Designing a minibinder against a DUF3237 family protein

The target is a DUF3237 family protein from Alphaproteobacteria, or possibly one domain of it.

Target sequence: MNNLIIKKSQIVEAQFQGTFTVGQRYQFTEVPNLSQNNIILYGIECFVNTQLITTPNGNAVIAAADAPRVLVTFRNINKEEFVYQMPIYSLIRSNNGGFITMFKPQLINLTDCYIQALSAGTLVANQSVAFNFYYDLV

The site spans strands, short helical segments and loops, and the starting design meets it with three helices and 68 residues.

Starting design: MLSPEAREVLEKNLKSIQKAQEKAIQILKDSGDYSPEQLEILRKQGEENIEILRETGDPELMLEFLNQ

Every structure and binding effect described here is a computational prediction, not a measurement. Each mutant is built on the baseline, the best design so far, and compared with it. All replacements are in the binder.

1. Are Leu53Val and Gln68Ala together predicted to weaken binding? Result: Yes, greatly. In helix 2, Leu53 rests against target Met86, whereas valine only grazes target Thr101 and Met102. The shorter side chain may not reach far enough. At the binder's tip, Gln68 has only faint contacts and alanine keeps none, which makes position 53 the likelier cause. The starting design remains the baseline.

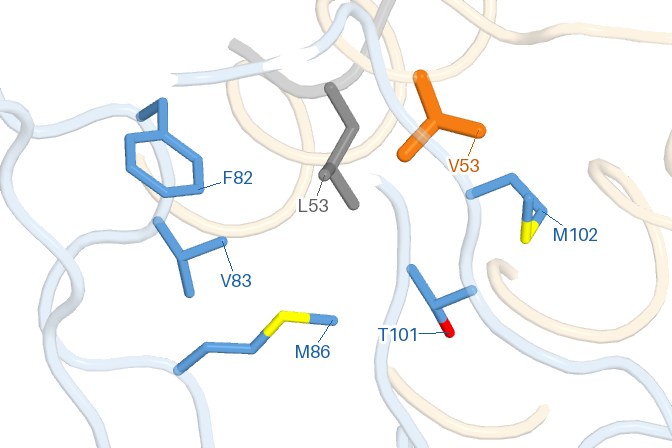
Leu53Val near target Phe82, Met86, Thr101 and Met102, with the old side chain gray, the new one orange and target residues blue, as in all close-ups. In every panel, a dashed line is a polar contact in that particular model; only those that persist from model to model count as bonds in the text.

2. True or false: Asn13Met with Lys23Leu changes predicted binding very little. Result: True. Both positions lie in helix 1 and keep their partners, target Phe99 for position 13 and target Tyr89 for position 23. Greasier side chains seem to add little against these aromatic rings, and neither replacement is kept.

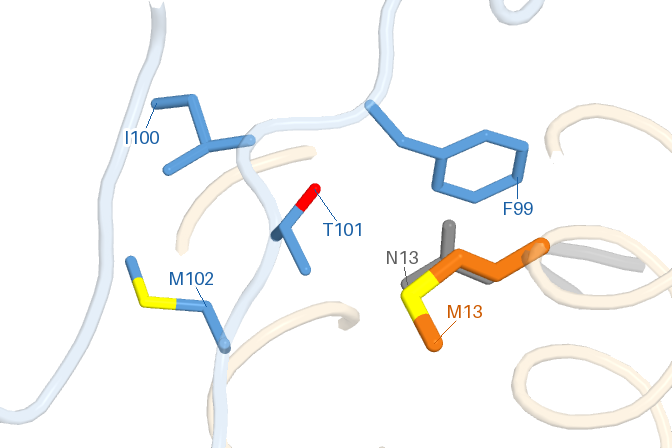
Asn13Met beside target Phe99, Ile100, Thr101 and Met102.

3. Do Ala24His and Asn49Ile make the binder less effective in the model? Result: Yes, far less effective. Ala24 in helix 1 nestles against target Pro68 and Tyr89, where a histidine ring may not fit. Asn49 in helix 2 hydrogen-bonds to the backbone of target Tyr84, which an isoleucine side chain cannot do. The mutant cannot be placed reliably on the target, so both explanations are inferences from the baseline, which stands.

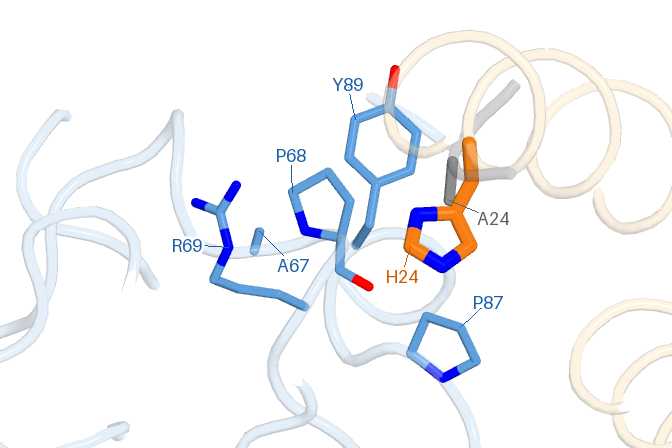
Ala24His, laid onto the baseline's pose, near target Pro68, Pro87 and Tyr89.

4. Is the Leu53Ile, Glu64Leu mutant predicted to be a tighter or a looser binder? Result: Much looser. Like valine, isoleucine at 53 loses target Met86 and only brushes target Thr101 and Met102. It is as large as leucine, so branching close to the backbone may matter more than size. In helix 3, Leu64 also gives up the contact of Glu64 with target Leu4. Both replacements are discarded.

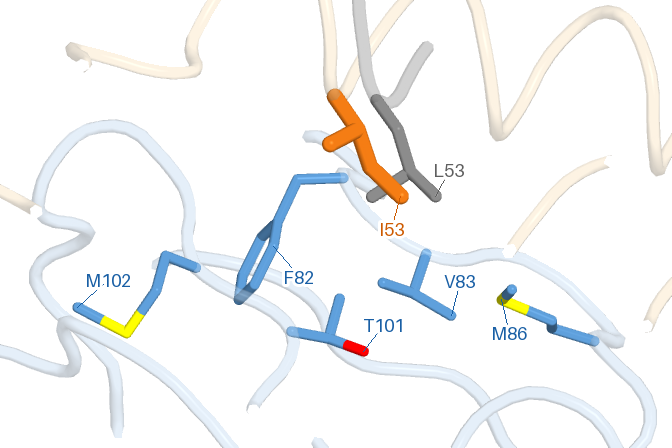
Leu53Ile among target Phe82, Met86, Thr101 and Met102.

5. Do Leu28Asn and Asp33Glu weaken predicted binding? Result: No, they strengthen it. Leu28 in helix 1 lies against target Pro68 and Arg69; asparagine stays against the proline and hydrogen-bonds to its backbone. In the following loop, Asp33 has no lasting partner, but glutamate, one carbon longer, forms a salt bridge with target Arg69 and a hydrogen bond with target Ser119. This patch seems to suit polar groups that can reach a partner. Both replacements enter the baseline.

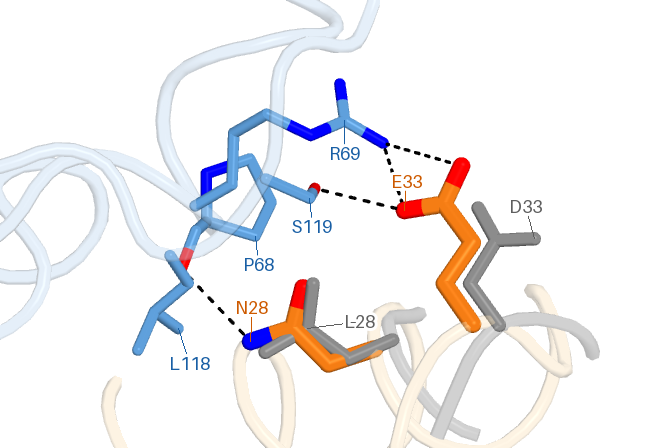
Leu28Asn and Asp33Glu with target Pro68, Arg69, Leu118 and Ser119.

6. True or false: Ala20Lys, Tyr34Leu and Glu64Ala together have little effect on computed binding. Result: False; it deteriorates sharply. Ala20 in helix 1 sits against target Tyr89, Ser90 and Asn96, perhaps leaving no room for lysine. Loop residue Tyr34 leans on target Leu118 and Ser119 and hydrogen-bonds to the serine, and Glu64 bonds to the backbone of target Ile5. Neither new side chain can supply those bonds. With no trustworthy model of the complex, the causes cannot be separated, and the baseline is unchanged.

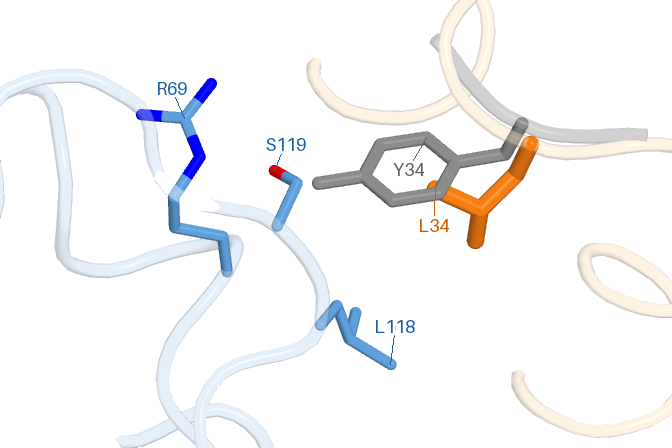
Tyr34Leu, laid onto the baseline's pose, near target Arg69, Leu118 and Ser119.

7. Are Gln21Ile and Asn49Ile expected to render the binder less effective? Result: Yes, by a wide margin. Gln21 in helix 1 makes a backbone hydrogen bond to target Ser90, which isoleucine only skims. Ile49 still touches target Met86 but loses the bond to the backbone of target Tyr84. Both mutants carrying Asn49Ile fare badly, suggesting that this strand needs a polar partner, although neither isolates the replacement. The pair is dropped.

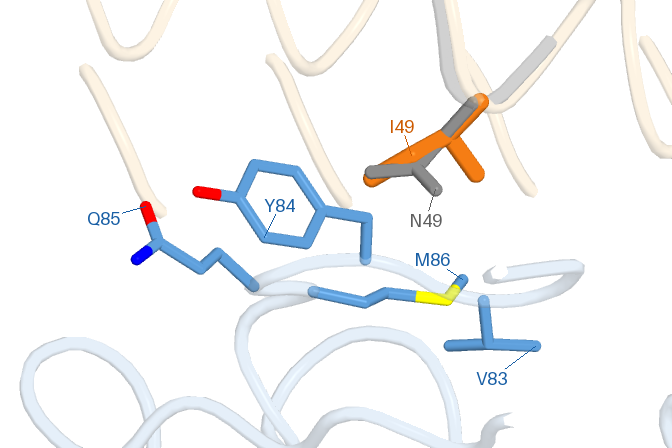
Asn49Ile alongside target Val83, Tyr84, Gln85 and Met86.

8. Is the Thr56Asn, Gly57Met mutant modelled as tighter or looser than the baseline? Result: Tighter. At the end of helix 2, Asn56 retains threonine's backbone hydrogen bond with target Lys104, while also contacting target Phe82 and hydrogen-bonding to target Gln106. Loop residue Met57, like the glycine before it, only brushes the target around Met102 to Lys104. The contacts point to the asparagine, but its share is untested. Both are carried forward.

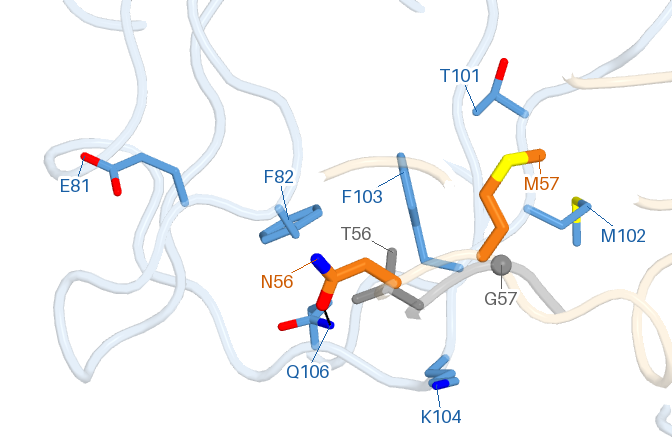
Thr56Asn and Gly57Met near target Phe82, Met102, Phe103, Lys104 and Gln106.

9. Do Glu48Gln and Leu61Tyr weaken binding in the prediction? Result: Yes, they do. Glu48 in helix 2 lies against target Tyr84, and glutamine loses that contact. In helix 3, Tyr61 keeps leucine's contacts with target Tyr42 and Met102 and also reaches target Lys7. The bulkier ring may shift the binder, since Ile52 also parts from target Tyr84. The baseline holds.

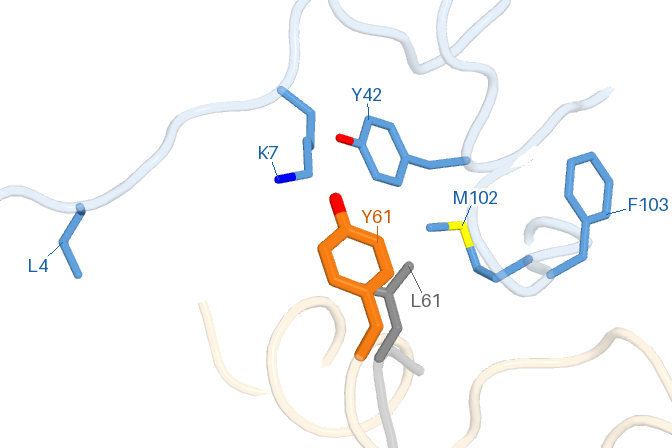
Leu61Tyr among target Leu4, Lys7, Tyr42 and Met102.

10. True or false: Asn13Ala, Gln45Arg and Leu66Ala leave predicted binding almost unchanged. Result: False; it deteriorates. Ala13 still touches target Phe99, and position 66 in helix 3 has no regular partner either way. In helix 2, Arg45 keeps a hydrogen bond to target Gln85 and touches target Tyr84, but loses glutamine's bond to the Gln85 backbone. These modest changes do not clearly explain the decline. None is retained.

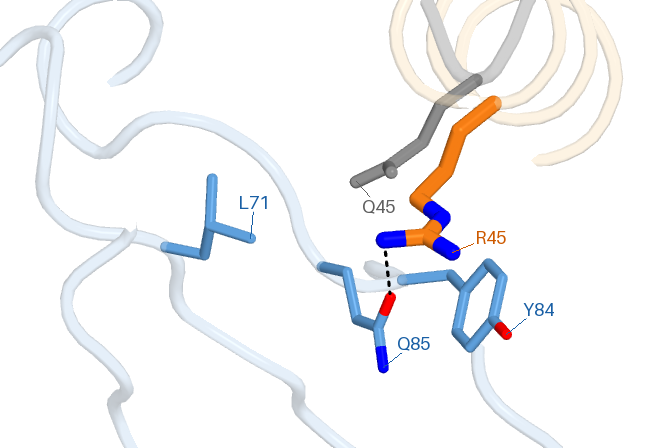
Gln45Arg near target Leu71, Tyr84 and Gln85.

11. Do Asp58Leu and Leu61Glu make for a less effective binder, as computed? Result: Yes, less effective. Loop residue Asp58 makes a backbone hydrogen bond with target Met102 and touches target Phe103 and Lys104; leucine keeps only Phe103. Glu61 loses leucine's hold on target Tyr42 and Met102, plausibly because a charge suits that hydrophobic surface poorly. The baseline stays.

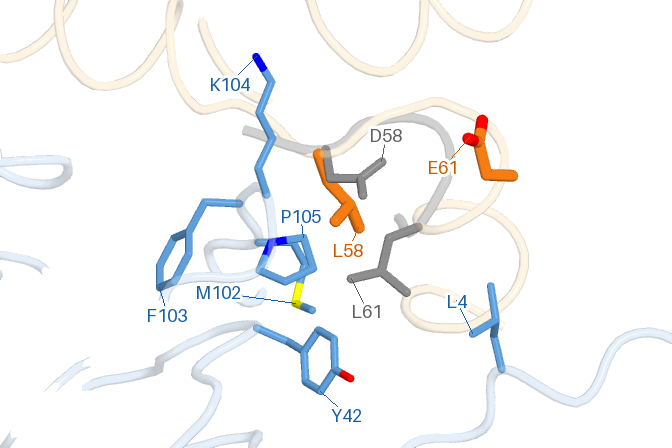
Asp58Leu and Leu61Glu with target Tyr42, Met102, Phe103 and Lys104.

12. Is the Lys12Tyr, Leu42Asp mutant expected to bind more tightly or more loosely? Result: Neither; predicted affinity roughly matches the baseline. In helix 1, tyrosine meets target Phe99 just as lysine does. In helix 2, Asp42 has only a glancing contact with target Leu118, where leucine sits firmly. Either both changes matter little or they offset each other. Neither is adopted.

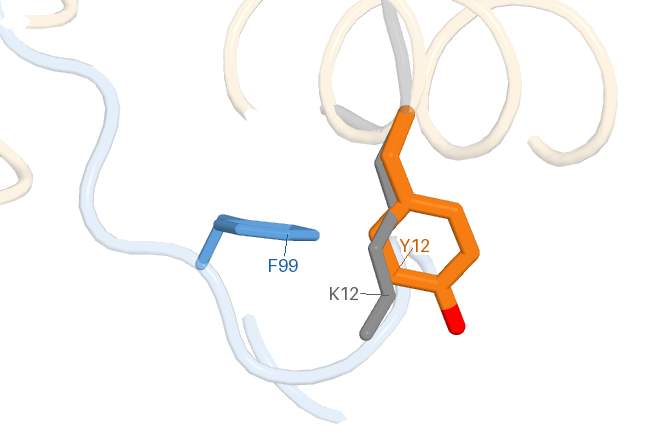
Lys12Tyr next to target Phe99.

13. Are Ser16Gln, Tyr34Trp and Glu48Pro predicted to weaken binding? Result: Yes. In helix 1, Gln16 keeps serine's contact with target Asn96 but trades target Phe99 for Gly97. Trp34 still lies against target Leu118 and Ser119, without tyrosine's hydrogen bond. Pro48 loses target Tyr84 and may distort helix 2, since proline lacks the backbone NH that helices use. Any of these could contribute, and all are set aside.

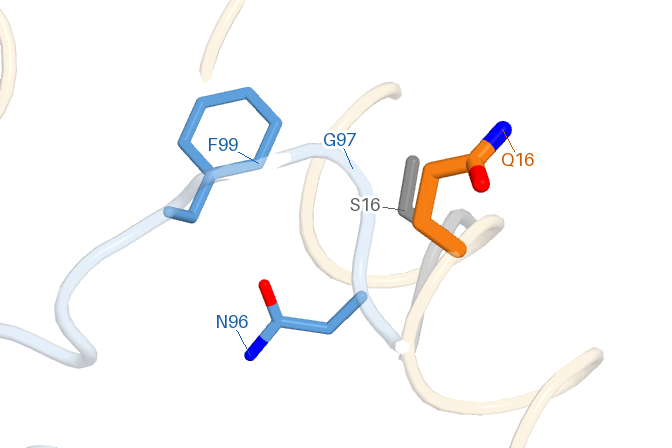
Ser16Gln near target Asn96, Gly97 and Phe99.

14. True or false: Asn28Thr with Leu53Arg makes little difference to modelled binding. Result: False; it deteriorates. Thr28 loses asparagine's bond to the backbone of target Pro68. Leu53 here touches target Met86, Thr101 and Phe103; arginine keeps Met86 and hydrogen-bonds to Thr101 but loses Phe103. This largely nonpolar spot may fit leucine better. Helix 1 also rearranges its contacts around target Phe99. The baseline is retained.

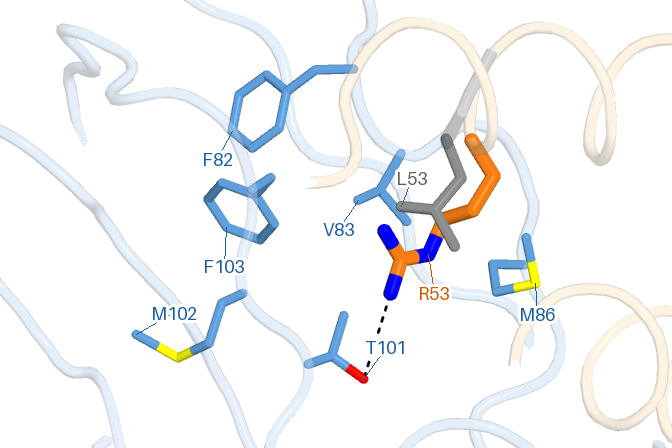
Leu53Arg among target Met86, Thr101, Met102 and Phe103.

15. Do Gln21Thr, Leu42Phe and Gly46Gln render the binder less effective in the prediction? Result: No, more effective. Thr21 keeps the backbone hydrogen bond to target Ser90 and adds another bond to that serine. Phe42 extends leucine's contact with target Leu118 to target Leu71 and Pro87, apparently covering more hydrophobic surface. In helix 2, where Gly46 has no partner, glutamine touches target Pro87 and bonds to the backbone of target Gln85. Gln45 loses a bond to that same residue, but the net effect is favorable and all three join the baseline.

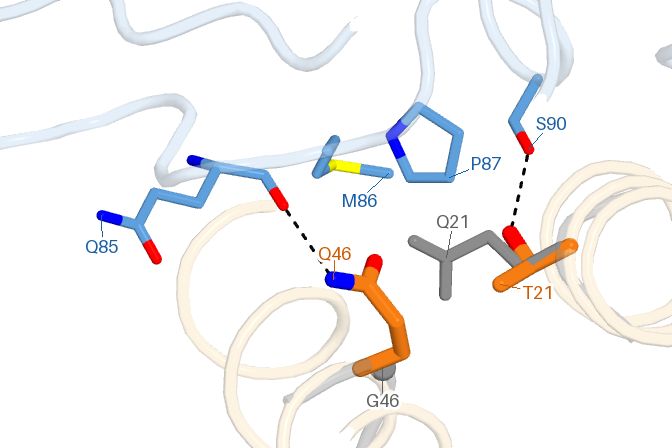
Gln21Thr and Gly46Gln with target Gln85, Met86, Pro87 and Ser90.

16. Is the Asn13Tyr, Tyr34Ala, Asn56Tyr mutant a tighter or a looser binder in the model? Result: Looser. Tyr13 leaves target Phe99 for Asn96 and Thr101, and Tyr56 adds a hydrogen bond to target Glu80. However, Ala34 loses target Leu118 and Ser119, and Thr21 no longer bonds to target Ser90. The losses seem to outweigh the gains, and the baseline stands.

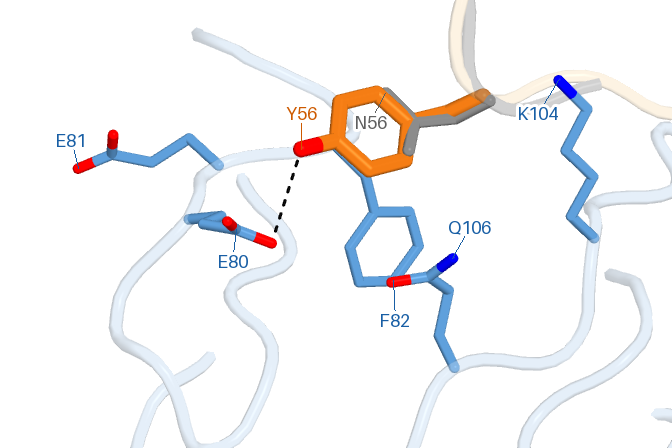
Asn56Tyr near target Glu80, Phe82, Lys104 and Gln106.

The best design overall is mutant 15, predicted to bind far better than the start. It carries Gln21Thr, Leu28Asn, Asp33Glu, Leu42Phe, Gly46Gln, Thr56Asn and Gly57Met.

Final design: MLSPEAREVLEKNLKSIQKATEKAIQINKDSGEYSPEQLEIFRKQQEENIEILRENMDPELMLEFLNQ

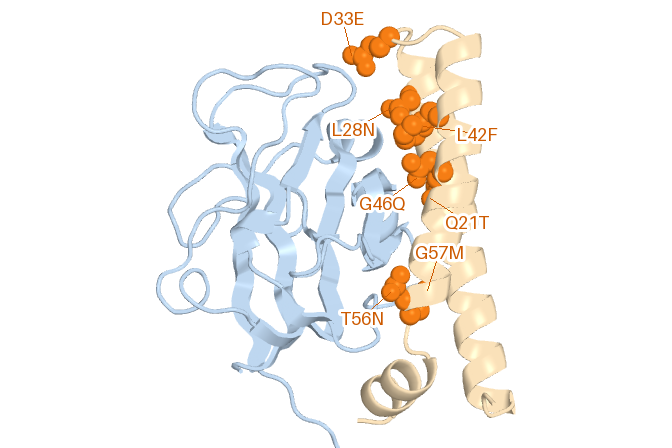
The final complex, with the target pale blue, the binder pale orange and side chains that differ from the start as orange spheres.

What does this target want from a binder? Every mutant combines replacements, so preferences at single positions are inferences. The predictions favor hydrophobic side chains of the right shape: Leu53 against target Met86 and Phe103, Leu61 against target Tyr42 and Met102, and Phe42 against target Leu71, Pro87 and Leu118. They favor small residues at binder positions 20 and 24, beside target Tyr89.

They also favor polar side chains with definite partners. Binder Asn28, Gln46 and Asn49 bond to the target backbone, Thr21 to target Ser90, Glu33 to target Arg69 and Tyr34 to target Ser119. Binder Asn56 and Asp58 pair through their backbones with target Lys104 and Met102.

The predictions argue against valine, isoleucine or arginine at binder position 53, isoleucine at 49, bulk at 20 or 24, glutamate or tyrosine at 61, proline within helix 2, and giving up Tyr34. The more hydrophobic side chains tried at binder positions 12, 13 and 23 bring no evident predicted gain.